# Side-chain choices in a minibinder against a glyoxalase-family protein

The binder covers a surface of β-strands and flanking loops, where nonpolar and aromatic side chains lie among glutamates and glutamines. This surface belongs to a glyoxalase/bleomycin resistance protein/dioxygenase from Myxococcota, and the 89-residue binder meets it with two helices and a strand.

Target sequence: MAHDFEAAKAWYSKIFGWTAVDQDTKGGPPYVIWTQDGRPVAGLGQMSEEMKASGAPTMWTDYVAVSDVEATAAKAAELGGKVIFPPFQVLDSGSMAAFMDPHGAMFAVWKAGTHFGAGTVNVPNSMSWNELATTDVPGARKFYGELFGWTYSEQDMGQFVYTSIAAGRRSNGGIVPMVGEQWQGIPPHWMTYFSVADVDATAKAIEEAGGKICVPAIDIPQVGRFAVVNDAQGATFTIITMLEVRLFVD

Starting binder: GVKFTMDIRFKDNRLSLKATIEPDGGPVDPADVEFLQKLTATMQNAVDVMNKKNEEEGMTDDDAQEIILALARVLVHNLPAFAQRKALQ

All structures and effects on binding here are computational predictions, not measurements. Each candidate is made from, and compared with, the best design so far, called the baseline.

## 1. N78D

Asn78, on the binder's second helix, forms a hydrogen bond with target Gln182. Changing it to aspartate is computed to be unfavorable, so the baseline stays. The candidate has no reliable bound structure. Since the two side chains are nearly the same shape, the new negative charge is the likely problem.

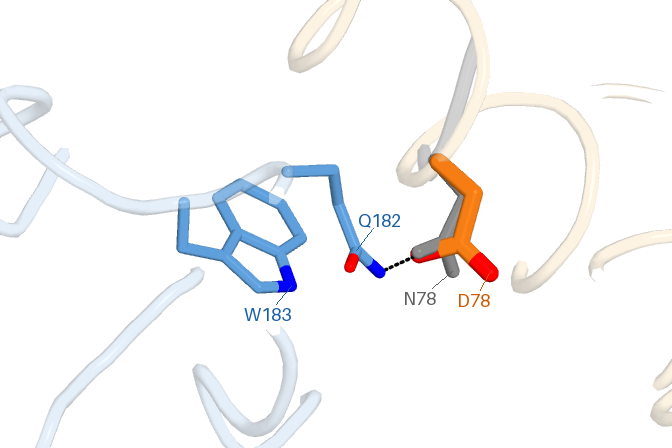
N78D beside target Gln182 and Trp183, with the old side chain in gray, the new one in orange and target residues in blue. Here and below, any dashes link polar atoms that lie close in one sampled model; only those that persist from model to model count as bonds in the text.

## 2. K53R

Lys53, on the binder's first helix, donates a hydrogen bond to the backbone of target Asp156. Arginine leaves predicted binding about the same and is not kept. It bonds to target Gln155 instead, so one polar contact apparently substitutes for another.

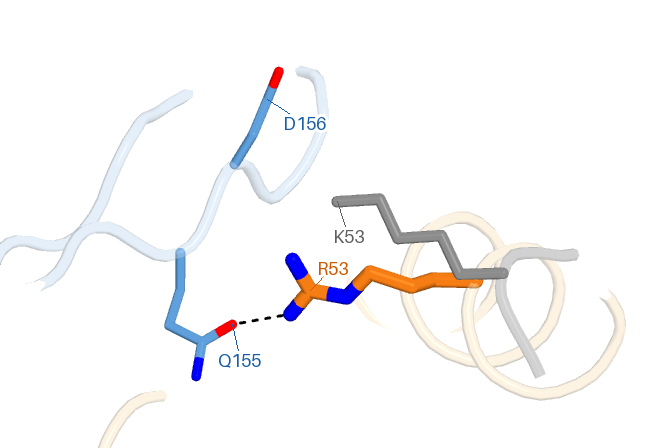
K53R with target Gln155 and Asp156.

## 3. M50T and H77K

Binder Met50 grazes target Gln155, Asp156 and Met157, while binder His77 nestles among target Glu131, Ala133, Val176, Trp183 and Met191. With threonine and lysine in their places, the candidate is a poorer predicted binder and is dropped. Its placement on the target is uncertain. A flexible, charged lysine may be ill suited to the largely nonpolar site of the histidine ring, though M50T could also contribute.

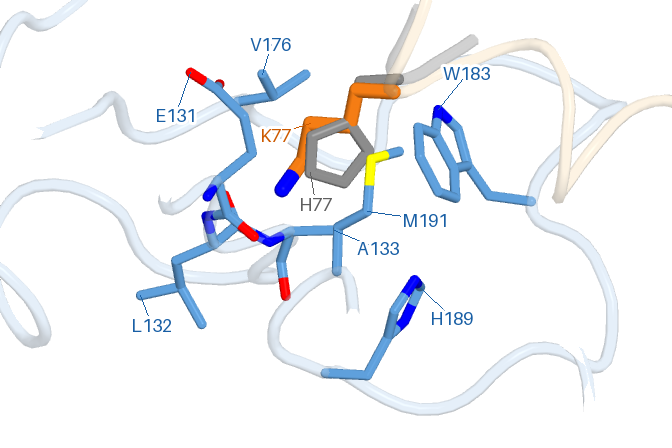
H77K laid onto the baseline's pose, among target Glu131, Leu132, Ala133, Val176, Trp183, His189 and Met191.

## 4. A72L

Ala72, on the binder's second helix, rests against target Val223. Leucine here is predicted to weaken binding, and alanine stays. No dependable complex emerges, but crowding is a reasonable inference: where a methyl group already reaches the target, a larger group may push the helix away.

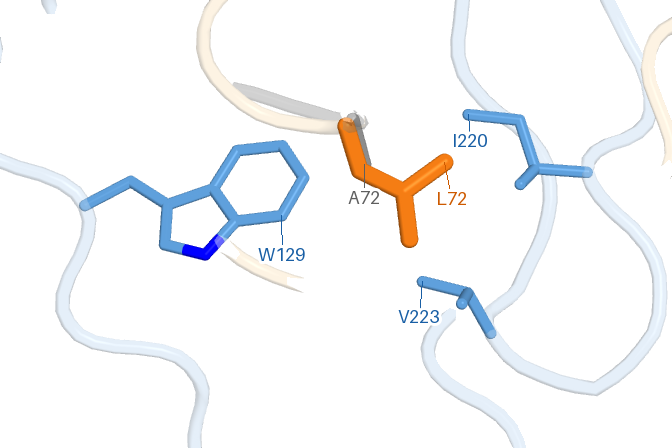
A72L with target Trp129, Ile220 and Val223.

## 5. D7E

On the binder's first strand, Asp7 lies against target Pro221. Lengthening it to glutamate gives a poorer predicted binder, which is set aside. The new contacts cannot be assigned with confidence. Because the charge is unchanged, the cost probably comes from side-chain length or shape.

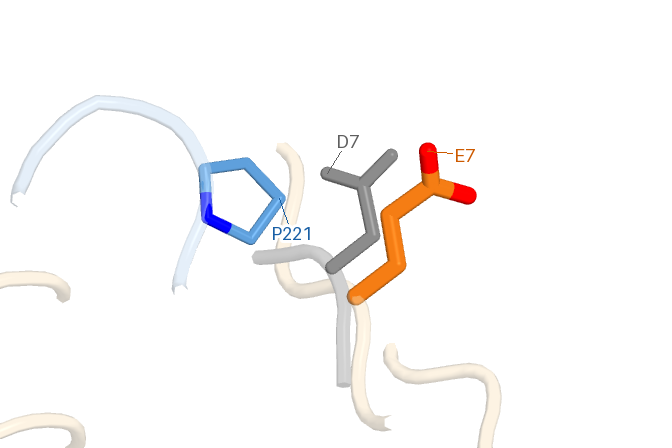
D7E beside target Pro221.

## 6. A46F

Ala46, on the binder's first helix, contacts target Met157 and Phe160. The mutation to phenylalanine is computed to be unfavorable and is discarded. The prediction settles on no convincing binding arrangement. An aromatic ring suits these nonpolar neighbors chemically, but there may be too little room for it against the target loop.

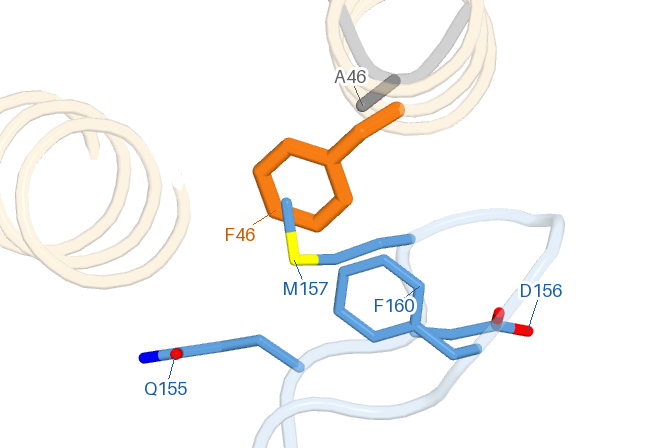
A46F with target Gln155, Asp156, Met157 and Phe160.

## 7. N45S

Binder Asn45, also on the first helix, leans on target Gln159. Shortening it to serine is computed to be roughly neutral, and the baseline is unchanged. Serine only brushes Gln159, and binder Thr42 loses its hydrogen bond to the same residue. These contacts therefore seem to contribute little.

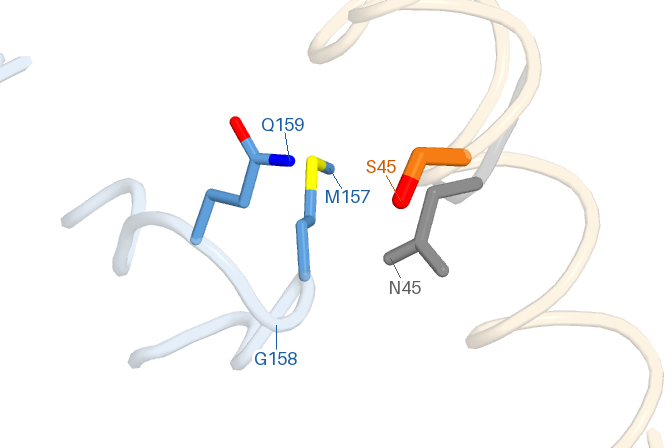
N45S with target Met157, Gly158 and Gln159.

## 8. D7V and T42L

Binder Asp7 touches target Pro221, while binder Thr42 hydrogen-bonds to target Gln159 and sits against Phe160. Making both nonpolar, as valine and leucine, is predicted to weaken binding, so neither is kept. There is no trustworthy complex to inspect. Candidate 7 loses the threonine's hydrogen bond without evident cost, which points instead to leucine's bulk or the loss of Asp7.

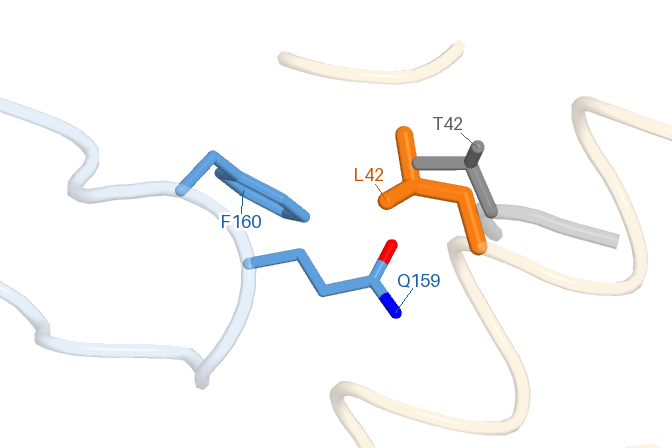
T42L with target Gln159 and Phe160.

## 9. L79A

Leu79, on the binder's second helix, presses against target Ile218. Trimming it to alanine is predicted to strengthen binding, and this candidate becomes the baseline.

Ala79 only skims target Val215, Phe226 and Val228, but the binder's first strand gains contacts. Its Phe4 forms a backbone-to-backbone hydrogen bond with target Asp219, and its Thr5 meets target Asp219 and Pro221. Hydrogen bonds from binder Thr42 to target Gln159 and from binder Arg85 to the backbone of target Glu181 disappear. Leucine may act as a wedge whose removal lets the strand settle against the target, an example of how a mutation can act beyond its own contacts.

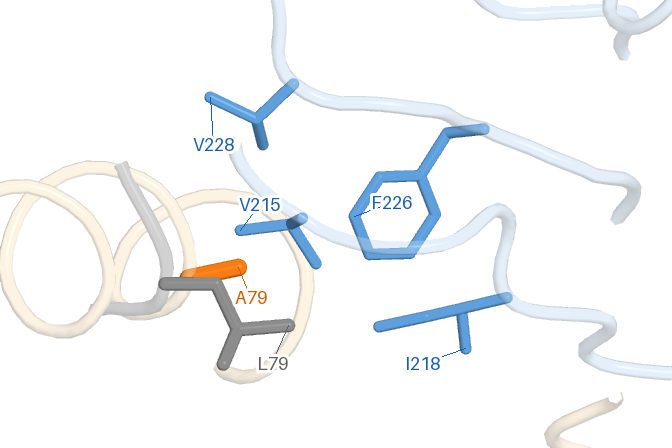
L79A with target Val215, Ile218, Phe226 and Val228.

## 10. L75Y and H77L

In the new baseline, binder Leu75 contacts target Ile220 and Phe226, and binder His77 contacts target Glu131, Val176 and Met191. Substituting tyrosine and leucine, respectively, yields a poorer predicted binder, and the baseline holds.

Tyr75 adds target Ile218 to its neighbors, and Leu77 keeps those of histidine. Elsewhere, binder Lys11 and Gln65 reach the target's C-terminal tail, while binder Phe35 and Ala72 lose target Val215 and Ile220, respectively. Tyrosine's bulk may shift the helix, or leucine may be a poor partner for the charged Glu131. The paired change cannot separate these explanations.

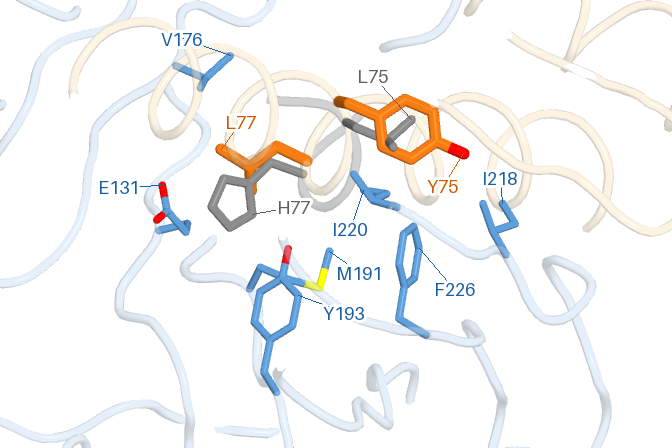
H77L and L75Y with target Glu131, Val176, Met191, Tyr193, Ile218, Ile220 and Phe226.

## 11. P80A and F82Y

Within the binder's second helix, Pro80 touches target Val228 and Phe82 touches target Gln182. Changing them to alanine and tyrosine is computed to be favorable, and both join L79A in the baseline.

Ala80 reaches target Met191 as well as Val228, whereas Tyr82 has only marginal contact with Gln182. Binder Thr42 regains its hydrogen bond to target Gln159, and binder Leu69 and Val76 pick up target Val223 and Thr238, respectively, while some other contacts lapse. Proline lacks the backbone NH used in helical hydrogen bonding, so alanine plausibly allows a more regular helix. Neither mutation is tested alone, however.

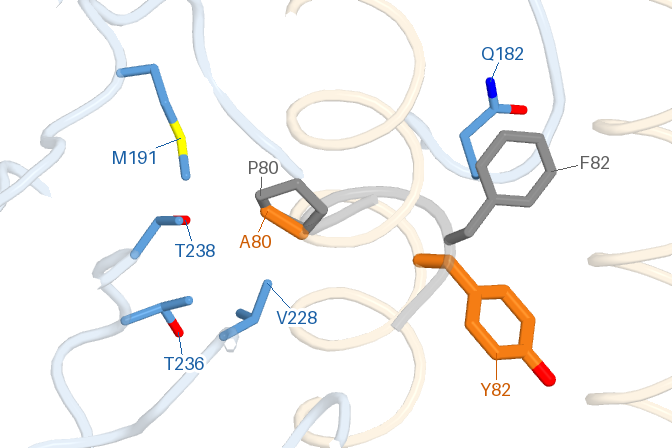
P80A and F82Y with target Gln182, Met191, Val228, Thr236 and Thr238.

## 12. N45S and R73G

Binder Asn45 contacts target Gln159, and binder Arg73 lies along target Trp129 while hydrogen-bonding to target Tyr162. Replacing them with serine and glycine makes little difference to predicted binding, and the pair is not adopted. Ser45 just reaches target Met157 and Gln159, and Gly73 scarcely meets target Trp129 and Glu131. The contacts do not explain why losing the whole arginine side chain is tolerated.

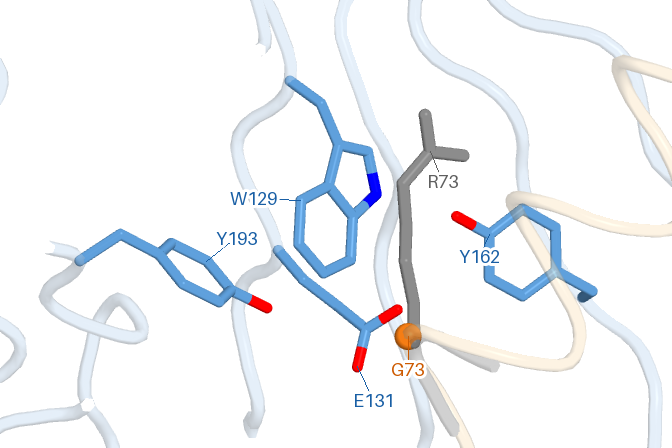
R73G with target Trp129, Glu131, Tyr162 and Tyr193.

## 13. N78S

Binder Asn78 still hydrogen-bonds to target Gln182. With serine there, the candidate is about as good a predicted binder as the baseline, which stays. Ser78 loses the bond and only grazes target Gln182 and Trp183. Although the baseline differs from that of candidate 1, the comparison suggests that aspartate's charge matters more than loss of this bond.

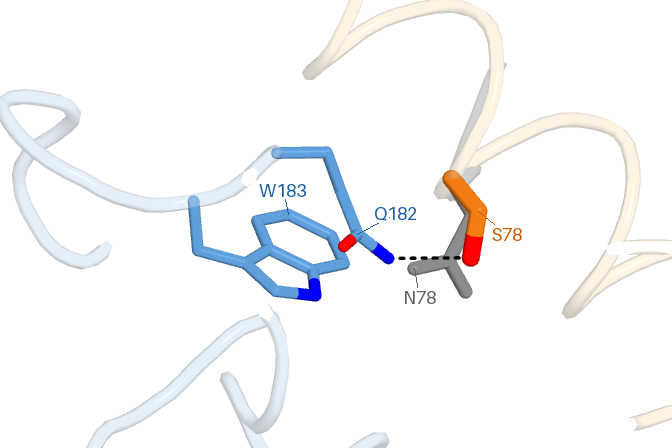
N78S with target Gln182 and Trp183.

## 14. T5S and L75T

Thr5, on the binder's first strand, contacts target Asp219, and Leu75, on its second helix, contacts target Ile220. Serine and threonine in these places make a better predicted binder, and both are carried forward.

Ser5 lightly touches target Asp219 and Pro221, Thr75 stays against Ile220, and binder Ala83 loses contact with target Cys214. These changes offer no clear explanation. Less bulk at position 75 may ease the fit, which would agree with candidate 10, but both candidates carry a second mutation.

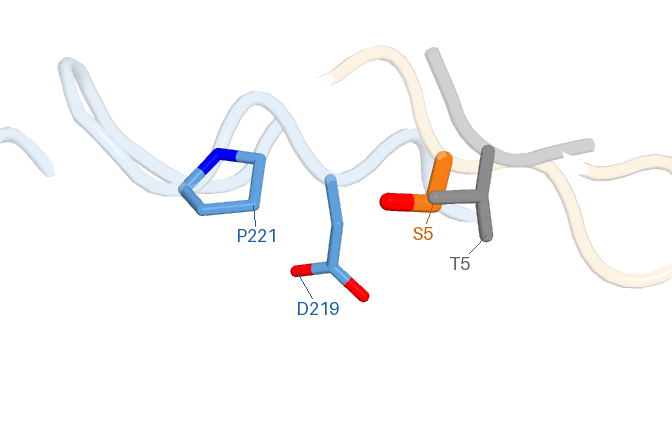
T5S with target Asp219 and Pro221.

## 15. I68V

Ile68, on the binder's second helix, makes only glancing contact with target Val223 and Leu247. Predicted binding is essentially unchanged with valine, so isoleucine remains. Valine keeps the same light contacts, suggesting that the extra carbon does little at this edge of the interface.

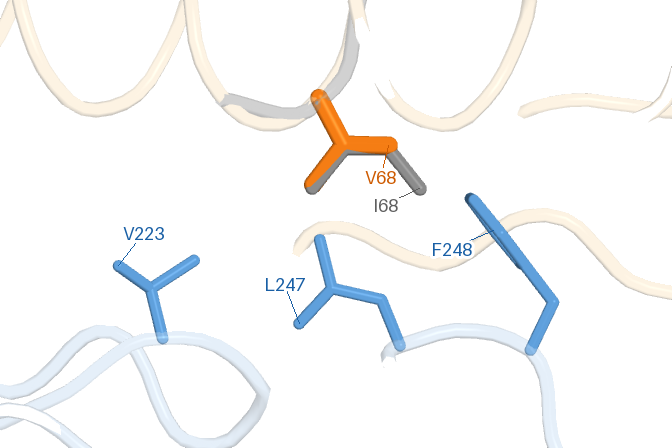
I68V with target Val223, Leu247 and Phe248.

## What the target wants from a binder

The best design is candidate 14, which carries T5S, L75T, L79A, P80A and F82Y. It is a far better predicted binder than the starting design, and its interface is modelled with confidence.

Final binder: GVKFSMDIRFKDNRLSLKATIEPDGGPVDPADVEFLQKLTATMQNAVDVMNKKNEEEGMTDDDAQEIILALARVTVHNAAAYAQRKALQ

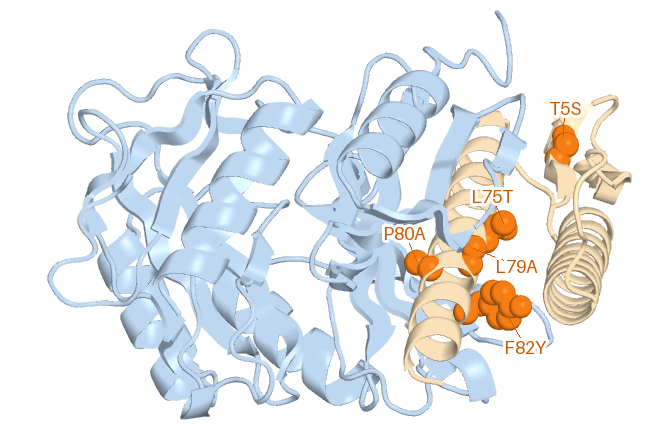
The whole final complex, with the target in pale blue, the binder in pale orange and side chains that differ from the start as orange spheres.

The binder's second helix carries much of the modelled interface. Its Val76 lies against target Trp129, Met191 and Phe226. Its His77 contacts target Ala133, Trp183 and Met191 while hydrogen-bonding to target Glu131 and His189, a setting suited to a polar ring. Farther along, binder Arg85 bonds to target Gln184 and the backbone of Glu181. On the flanks, the first helix covers target Met157 and Phe160, and binder Phe4 and Met6 pair through their backbones with target Asp219.

The predictions favor small side chains where the binder approaches closely, most clearly alanine at positions 46, 72 and 79. They also favor Ala80 with Tyr82, and Ser5 with Thr75, each supported only as a pair. They support keeping binder Asp7 and, less directly, His77, along with a neutral polar residue at 78. Binder positions 45, 53, 68 and 73 tolerate the substitutions tried.

The predictions argue against bulky residues at binder positions 46, 72 and 79, and possibly 75, as well as aspartate at 78 and glutamate at 7. On this surface, they tend to favor side chains that leave room for the helices and strand to lie close to the target.